Target, a PepSY domain-containing protein from Laribacter: MSPAPYAVALLAFSSTPVLADPPATPCTQAPRSEWMSDEKLLTAVRQQGYKLKRFDMERNCAEVEGWNAQGARVELRLDPTSARVVSCKYK

Starting nanobody: QVQLQESGGGLVQAGGSLRLSCAASEHRFAFLTSGWFRQAPGKEREFVAAIEWLDGDTYYADSVKGRFTISRDNAKRTQYLQMSSLKPEDTAVYYCAATRTVLDEYPAEEFEYWGQGTQVTVSS

In silico complex, binder last:
């Protein structure tokens, strides 16, 4: 029995302004004091099944290059407050 | 920007031991590969040792194998170089280095962050 109201259609926020080079959209607006430590971020990424090649932080995103569980090369952008994968790009 | 700082250098007699430490300016920063390089006067900087942080694998230049040990302390974000059986030819400025990339080879240009160096002098 799922009583939860499905009011998720409210994600139609005012679009961000269109920019020439779509700047890397920040993965979070939270201040760095609310971010997981890099070590915890890396652990969470590995627990999601990824193998790491490179790790960096850019524009309020954790950025990971590596391989998914199937061995495909990926580039991830993650929310550093939660380790949620915001985007995944296959190479 | 993250900066690295070495400590533990000094003067030691041949056959002696020293332990070098390298700490990052921010404890929340993770590196995936750390290493040590050294440079004697009039020589090019040369690779000494590296450690891959995720799996703990270590690598050494042939000239130091069996005498030097690189290690890490994940909680302190600190890496160490234990030097034993020191020889006068080990005299150099020792630099710690690190990068956020897993490496297969350890040329100096693959390392993104560098310390300022610490002098090690081995007297005969």
């Amino acid at each position: 029995m799922s009583p939860a109201p499905y009011a998720v259609a409210l994600l139609a926020f005012s679009s961000t302004p269109v920019l020439a080079d779509p700047p890397a959209t920040p993965c979070t607006q939270a201040p760095r004091s609310e971010w997981m430590s890099d070590e915890k971020l890396l652990t969470a990424v590995r627990q999601q099944g990824y193998k790491l090649k490179r790790f960096d932080m850019e524009r309020n995103c954790a950025e990971v290059e590596g391989w998914n569980a199937q061995g495909a090369r990926v580039e991830l952008r993650l929310d550093p407050t939660s380790a949620r994968v915001v985007s995944c790009k296959y190479k | 920007q993250v900066q690295l700082q070495e400590s533990g250098g000094g003067l030691v007699q041949a056959g002696g031991s020293l332990r070098l430490s390298c700490a990052a300016s921010e404890h929340r920063f993770a590196f995936l590969t750390s290493g040590w390089f050294r440079q004697a006067p009039g020589k090019e900087r040369e690779f000494v040792a590296a450690i891959e942080w995720l799996d703990g694998d270590t690598y050494y230049a042939d000239s130091v194998k069996g005498r030097f040990t690189i290690s890490r302390d994940n909680a302190k974000r600190t890496q160490y170089l234990q030097m034993s059986s020191l020889k006068p030819e080990d005299t150099a400025v020792y630099y710690c280095a690190a990068t956020r990339t897993v490496l297969d080879e350890y040329p100096a240009e693959e390392f993104e962050y560098w310390g300022q160096g610490t002098q090690v002098t081995v007297s005969s």

The site spans a target helix bearing Asp38, Glu39, Leu42 and Arg46, the loop residue Leu52, and a strand running through Lys53, Arg54, Phe55, Asp56 and Met57. Numbering is sequential along each chain, with no antibody scheme. From here on, target residues are marked as such, and all others belong to the nanobody.

At the start, Arg100, Thr101 and Val102 of the CDR3 loop lie along the target strand, and Glu112 pairs with target Arg54. In CDR1, Ala30 meets target Asp38 and Leu32 rests on target Arg54, while Leu54 of CDR2 lies against target Arg46 and Leu52. All structures and binding outcomes here are computed, not measured. Each design is made from the best one so far, called the template, and compared with it.

What happens when Arg28Ile and Phe29Thr in CDR1 are combined with Arg100Lys in CDR3? The design is a better predicted binder and becomes the template. Phe29 only grazes target Asp38, whereas Thr29 hydrogen-bonds to target Asp56 and rests on target Met57. Lys100 keeps arginine's salt bridge to target Asp56 and backbone bond to target Phe55, but drops the bridge to target Asp38. Ile28 gives up hydrogen bonds to the backbone of target Trp35 and Met36. The threonine's gains may outweigh these losses, though no swap is tested alone.

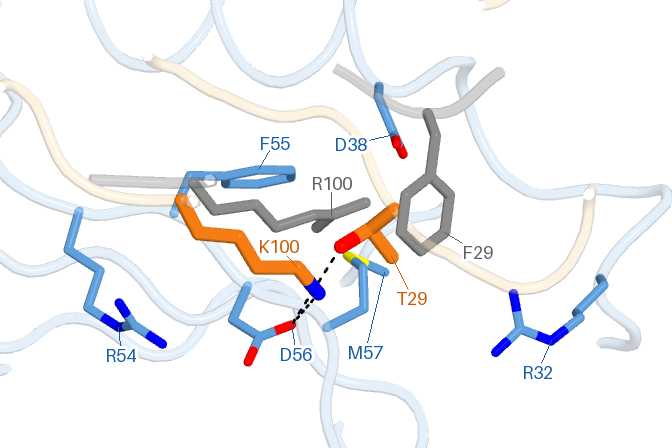
Arg100Lys and Phe29Thr near target Asp38, Phe55, Asp56 and Met57, with old side chains gray, new ones orange and target residues blue. Here and below, any dashes link polar atoms that lie close in one sampled model; the text counts only contacts that most of the models share.

How do Thr29Asn, Lys100Tyr and Glu112Asp fare together? They underperform badly in silico, and the nanobody cannot be placed reliably. In the template, Thr29 and Lys100 both engage target Asp56, and Glu112 bridges to target Arg54. Tyrosine removes a positive charge and aspartate shortens the reach of a negative one, so both salt bridges may suffer.

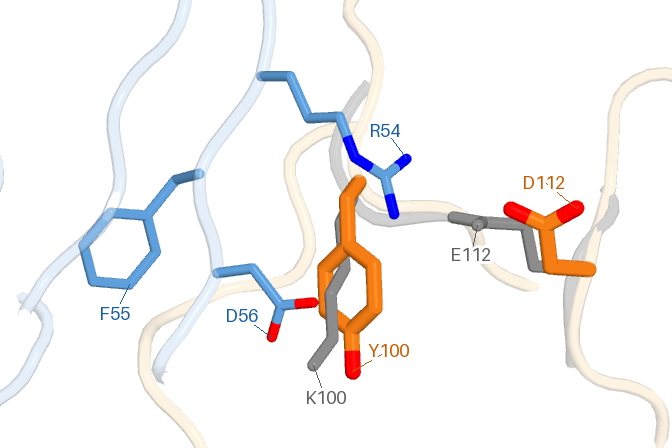
Lys100Tyr and Glu112Asp laid onto the template's pose, beside target Arg54, Phe55 and Asp56.

What does Asp55Glu do in CDR2? The modelled interaction stays about the same, so the template keeps Asp55. Either acid forms a salt bridge with target Arg46, whose flexible side chain probably accommodates the extra methylene. Lys100 also picks up contact with target Arg54, to no evident benefit.

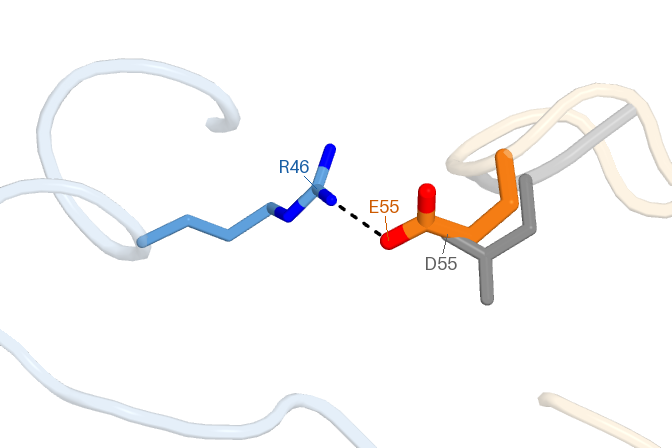
Asp55Glu beside target Arg46.

And its neighbor, with Leu54Gln? The calculation has no real preference, and leucine stays. Leu54 lies against target Arg46 and hydrogen-bonds to it through the backbone. Gln54 touches target Arg46 and Leu52, hydrogen-bonding to the first and to the backbone of the second. Elsewhere, Leu32 reaches target Leu52 and framework Asn74 reaches target Glu39. The cost of stripping water from the amide may cancel these gains.

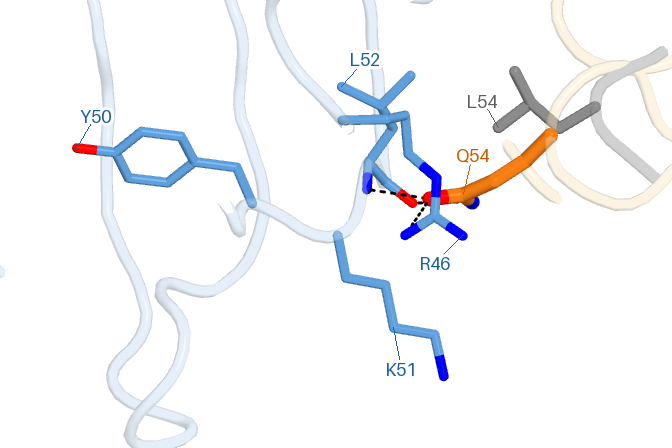
Leu54Gln among target Arg46, Tyr50, Lys51 and Leu52.

What comes of Ala30Gln and Leu32Ser in CDR1, together with Glu112Trp? This is a far poorer predicted binder, with no dependable binding geometry. The template's Ala30 sits against target Asp38, and Leu32 covers target Leu42, Arg54 and Phe55. Glutamine may crowd the first spot, serine offers little nonpolar surface for the second, and tryptophan cannot form the salt bridge to target Arg54. Any of these could contribute.

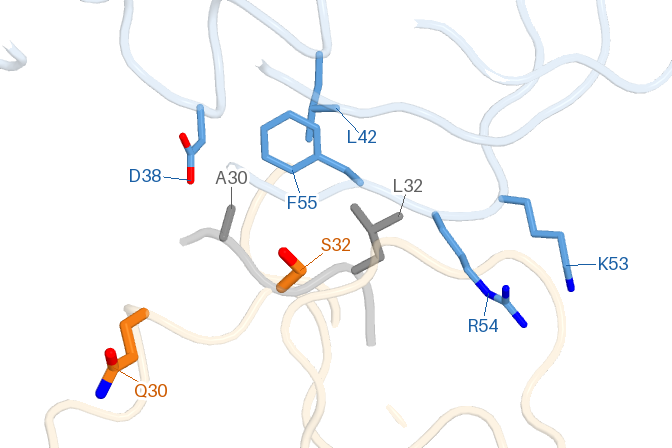
Leu32Ser and Ala30Gln near target Asp38, Leu42, Arg54 and Phe55.

How does the complex respond to Ala30Arg, Leu32Trp and Thr101Gln? The swaps are predicted to destabilize it greatly, leaving the new contacts uncertain. All three enlarge residues that already touch the target, including Thr101, which leans on target Lys53 and hydrogen-bonds to target Arg54. Crowding is a plausible cause.

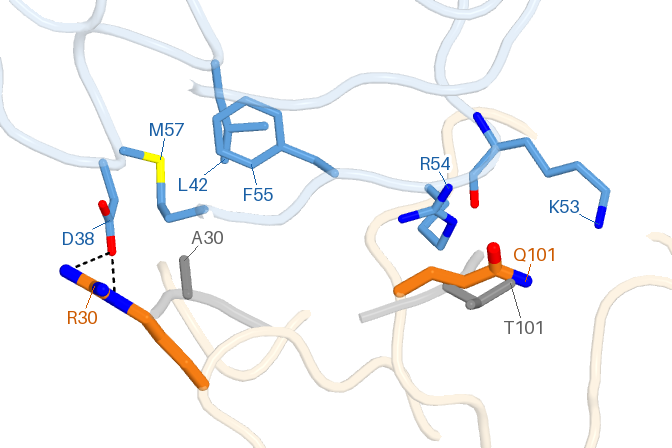
Thr101Gln and Ala30Arg near target Asp38, Lys53, Arg54 and Phe55.

What about Trp53Phe and Leu54Tyr in CDR2, with Thr99Gln in CDR3? The calculation strongly disfavors them. Phe53 reaches target Leu42, where Trp53 has no lasting contact. Tyr54 lies on target Arg46 and Leu52 without leucine's backbone hydrogen bond, and position 99 only brushes target Arg54 either way. Meanwhile Thr101 loses its contact with target Lys53 and trades its hydrogen bond to target Arg54 for simple packing. The lost bonds may matter, but the contacts do not clearly explain so large a drop.

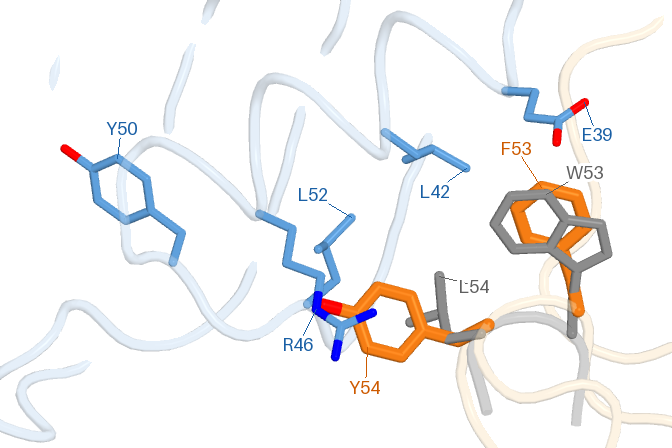
Leu54Tyr and Trp53Phe near target Glu39, Leu42, Arg46 and Leu52.

Where do Leu54Pro, Lys100Met and Glu112Tyr lead? The modelled interaction gets much weaker, and no trustworthy arrangement emerges. Neutral methionine and tyrosine cannot replace the salt bridges to target Asp56 and Arg54. Proline may also distort the stretch of CDR2 backbone that bonds to target Arg46.

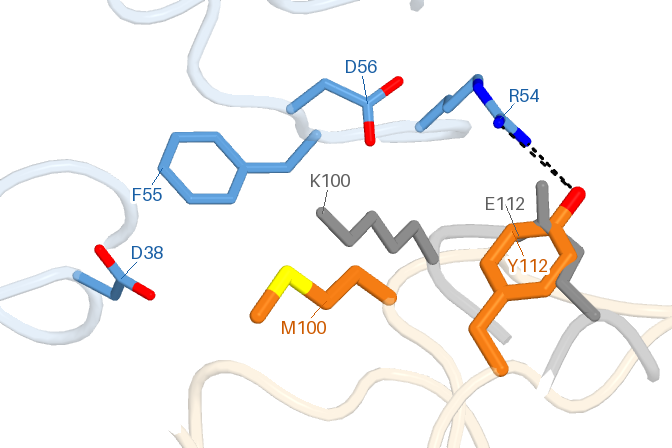
Lys100Met and Glu112Tyr near target Asp38, Arg54, Phe55 and Asp56.

What is the effect of pairing Trp53Thr with Glu112Ala? The design is a poorer predicted binder. Neither tryptophan nor threonine at position 53 holds a steady contact, while alanine at 112 loses the salt bridge to target Arg54 and puts nothing in its place. That missing charge pair is the likelier cause, although Thr53 could also alter the shape of its loop.

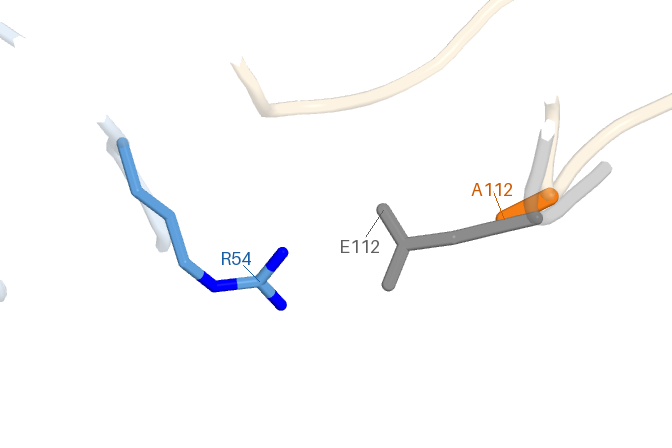
Glu112Ala beside target Arg54.

How do Leu32Thr and Leu54Met compare with the two leucines? They underperform by a wide margin in silico, and the model finds no convincing placement. Threonine is shorter and more polar than Leu32, so it may cover target Leu42, Arg54 and Phe55 poorly. Methionine remains nonpolar but is more flexible than the leucine lying on target Arg46, and its share of the loss is unknown.

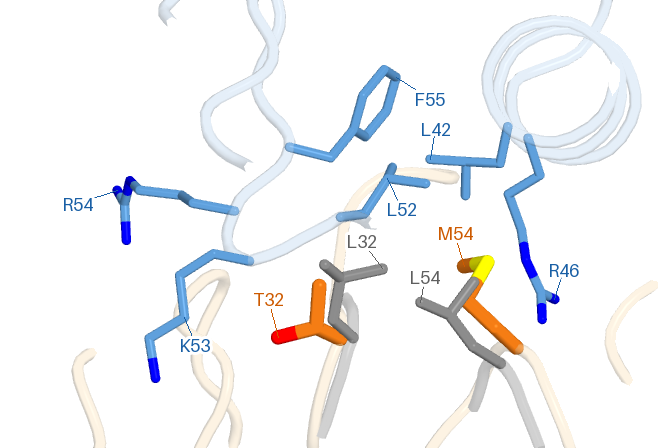
Leu54Met and Leu32Thr laid onto the template's pose, near target Leu42, Arg46, Leu52 and Phe55.

What if the same positions take Leu32Trp and Leu54Lys? The result is a much poorer predicted binder whose position on the target is unresolved. Tryptophan may be too bulky for the space Leu32 fills beside target Phe55. Lysine would bring a positive charge close to target Arg46, where leucine packs without such repulsion.

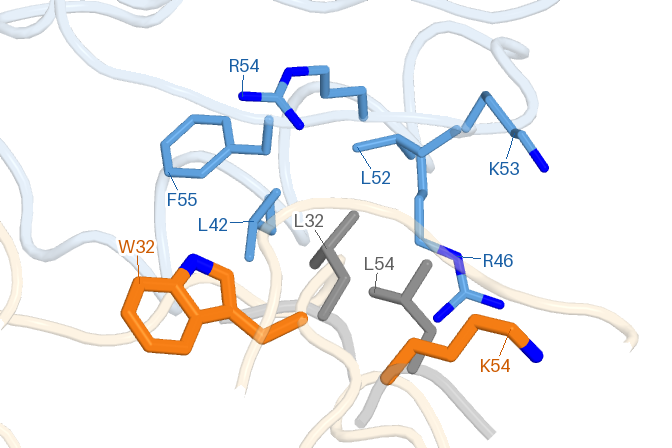
Leu54Lys and Leu32Trp laid onto the template's pose, near target Leu42, Arg46, Arg54 and Phe55.

How does the calculation treat Leu32Gln, Lys100His and Thr101Gln? It disfavors them heavily and yields no reliable contacts. Gln32 puts a polar amide where leucine meets a largely nonpolar patch. Histidine, shorter than lysine and mostly neutral, is unlikely to keep the bridge to target Asp56, and Gln101 may not reproduce threonine's fit against target Lys53 and Arg54. These effects cannot be separated here.

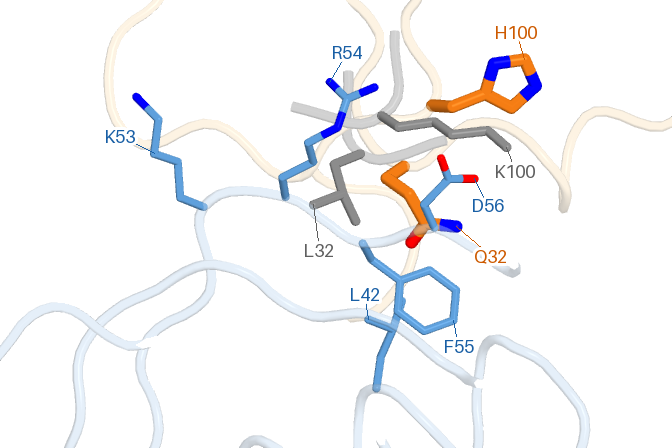
Leu32Gln and Lys100His near target Leu42, Arg54, Phe55 and Asp56.

What does Trp53Tyr do by itself? It is predicted to stabilize the complex, and this design becomes the template. Tyr53 settles against target Leu42, which tryptophan does not steadily reach, and Lys100 gains contact with target Arg54. The smaller ring seems to fit the helix surface better. Phe53 makes the same contact in a far poorer predicted binder, so the two accompanying swaps, or the missing hydroxyl, may account for that difference.

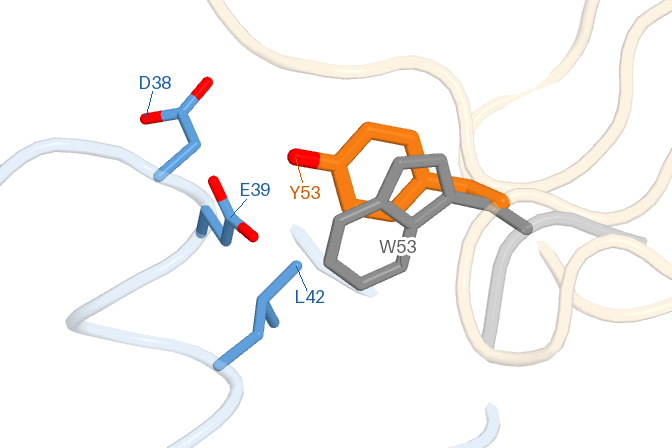
Trp53Tyr beside target Asp38, Glu39 and Leu42.

And Lys100Tyr by itself? The modelled interaction gets far weaker. Tyrosine keeps the backbone hydrogen bond with target Phe55 and still lies against target Arg54 and Asp56, but the salt bridge to that aspartate is gone. Because this swap stands alone and the other contacts at this position survive, it suggests that the positive charge matters and that packing cannot stand in for it.

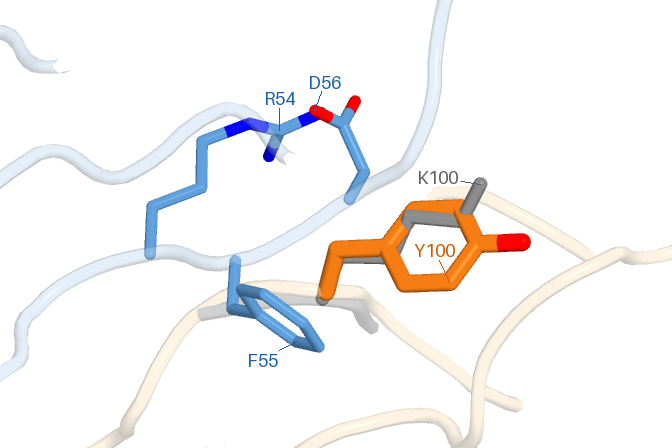
Lys100Tyr beside target Arg54, Phe55 and Asp56.

How does Asp57Asn in CDR2 perform? It roughly ties with the template in silico and is not carried forward. Neither residue has a steady partner on the target, which probably explains why removing the charge matters so little.

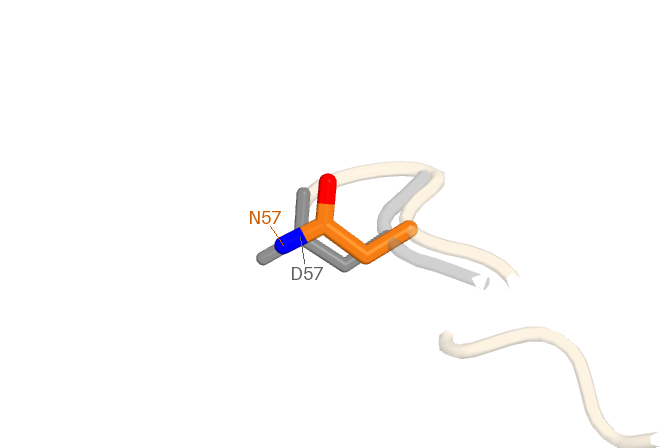
Asp57Asn, with no target residue near enough to draw.

What follows from Leu32Glu, Leu54Met and Val102Thr, one swap in each loop? They are predicted to destabilize the complex severely, leaving no credible docked structure. In this template, Leu32 rests on target Arg54 and Phe55, and Leu54 on target Leu42, Arg46 and Leu52. Val102 pairs backbones with target Lys53 and packs against it. Burying a charge at 32 or a hydroxyl at 102 could be costly, and methionine may fit its patch less snugly.

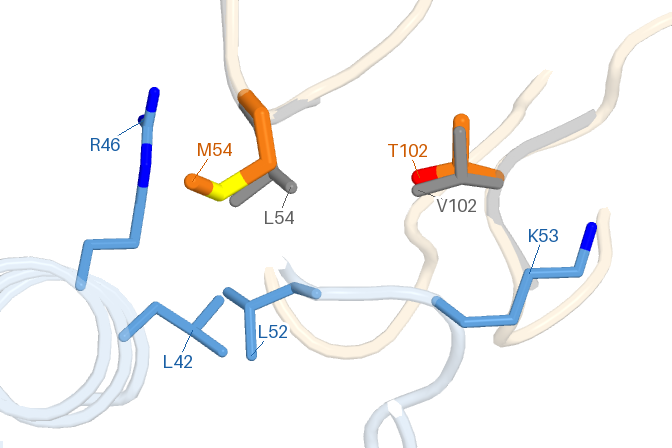
Leu54Met and Val102Thr laid onto the template's pose, near target Leu42, Arg46, Leu52 and Lys53.

What does Glu52Ala do in CDR2? Predicted binding is essentially unchanged, so Glu52 stays. Neither glutamate nor alanine makes lasting contact with the target, consistent with a position outside the working interface.

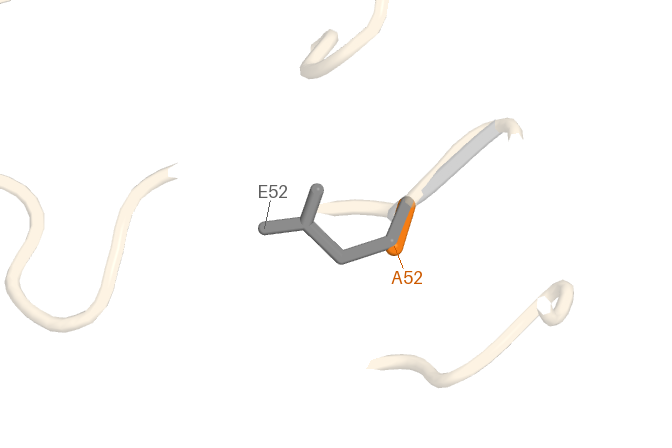
Glu52Ala, with no target residue within drawing range.

How do Ile28Thr and Ala30Val fare in CDR1? The design outperforms the template in silico and replaces it. Val30 keeps alanine's backbone hydrogen bond and packing with target Asp38, and also reaches target Phe55. Position 28 remains peripheral: isoleucine skims target Arg32 and Asp38, and threonine skims only the latter. Valine's added nonpolar contact is the likelier source of the gain, though the swaps are not tested separately.

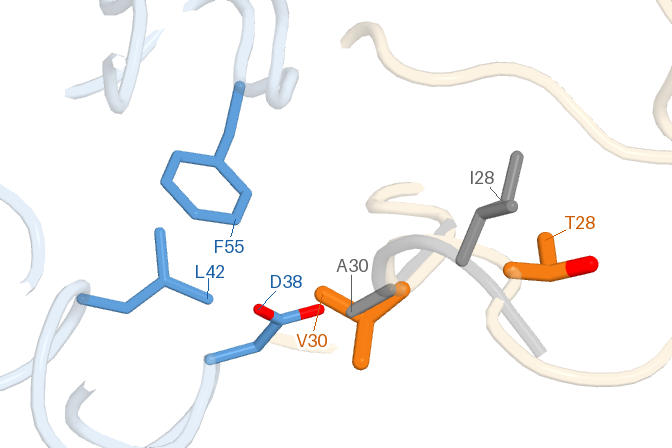
Ala30Val and Ile28Thr near target Asp38, Leu42 and Phe55.

This design is the best overall, a far better predicted binder than the start, with a confidently modelled interface. It carries Arg28Thr, Phe29Thr, Ala30Val, Trp53Tyr and Arg100Lys.

Final nanobody: QVQLQESGGGLVQAGGSLRLSCAASEHTTVFLTSGWFRQAPGKEREFVAAIEYLDGDTYYADSVKGRFTISRDNAKRTQYLQMSSLKPEDTAVYYCAATKTVLDEYPAEEFEYWGQGTQVTVSS

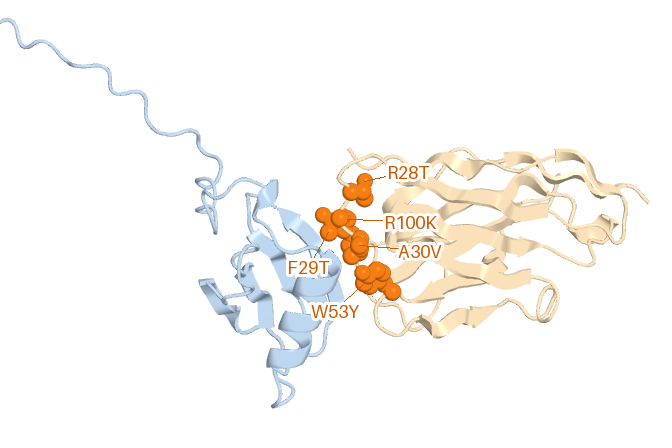
The whole final complex, with the target pale blue, the nanobody pale orange and side chains that differ from the start as orange spheres.

Against this target, the predictions favor a CDR3 that pairs its backbone with the target strand at positions 100 and 102 and matches the charges there. That means a positive side chain at 100 for target Asp56 and, with less direct support, glutamate at 112 for target Arg54. Compact Thr101 and Val102 lie against target Lys53.

Around that strand, the favored design has a small polar Thr29 near target Asp56 and Met57, and modest nonpolar side chains, Val30 and Leu32, on target Phe55. Along the helix, the predictions favor Tyr53 against target Leu42, and accept leucine or glutamine at 54 and either acid at 55 beside target Arg46. Positions 52 and 57 tolerate the neutral replacements tried.

The clearest thing to avoid is losing the positive charge at 100. Designs that replace Glu112, or make Leu32 polar, charged or much bulkier, are also disfavored by the calculation, although those swaps always come with others and cannot be blamed individually.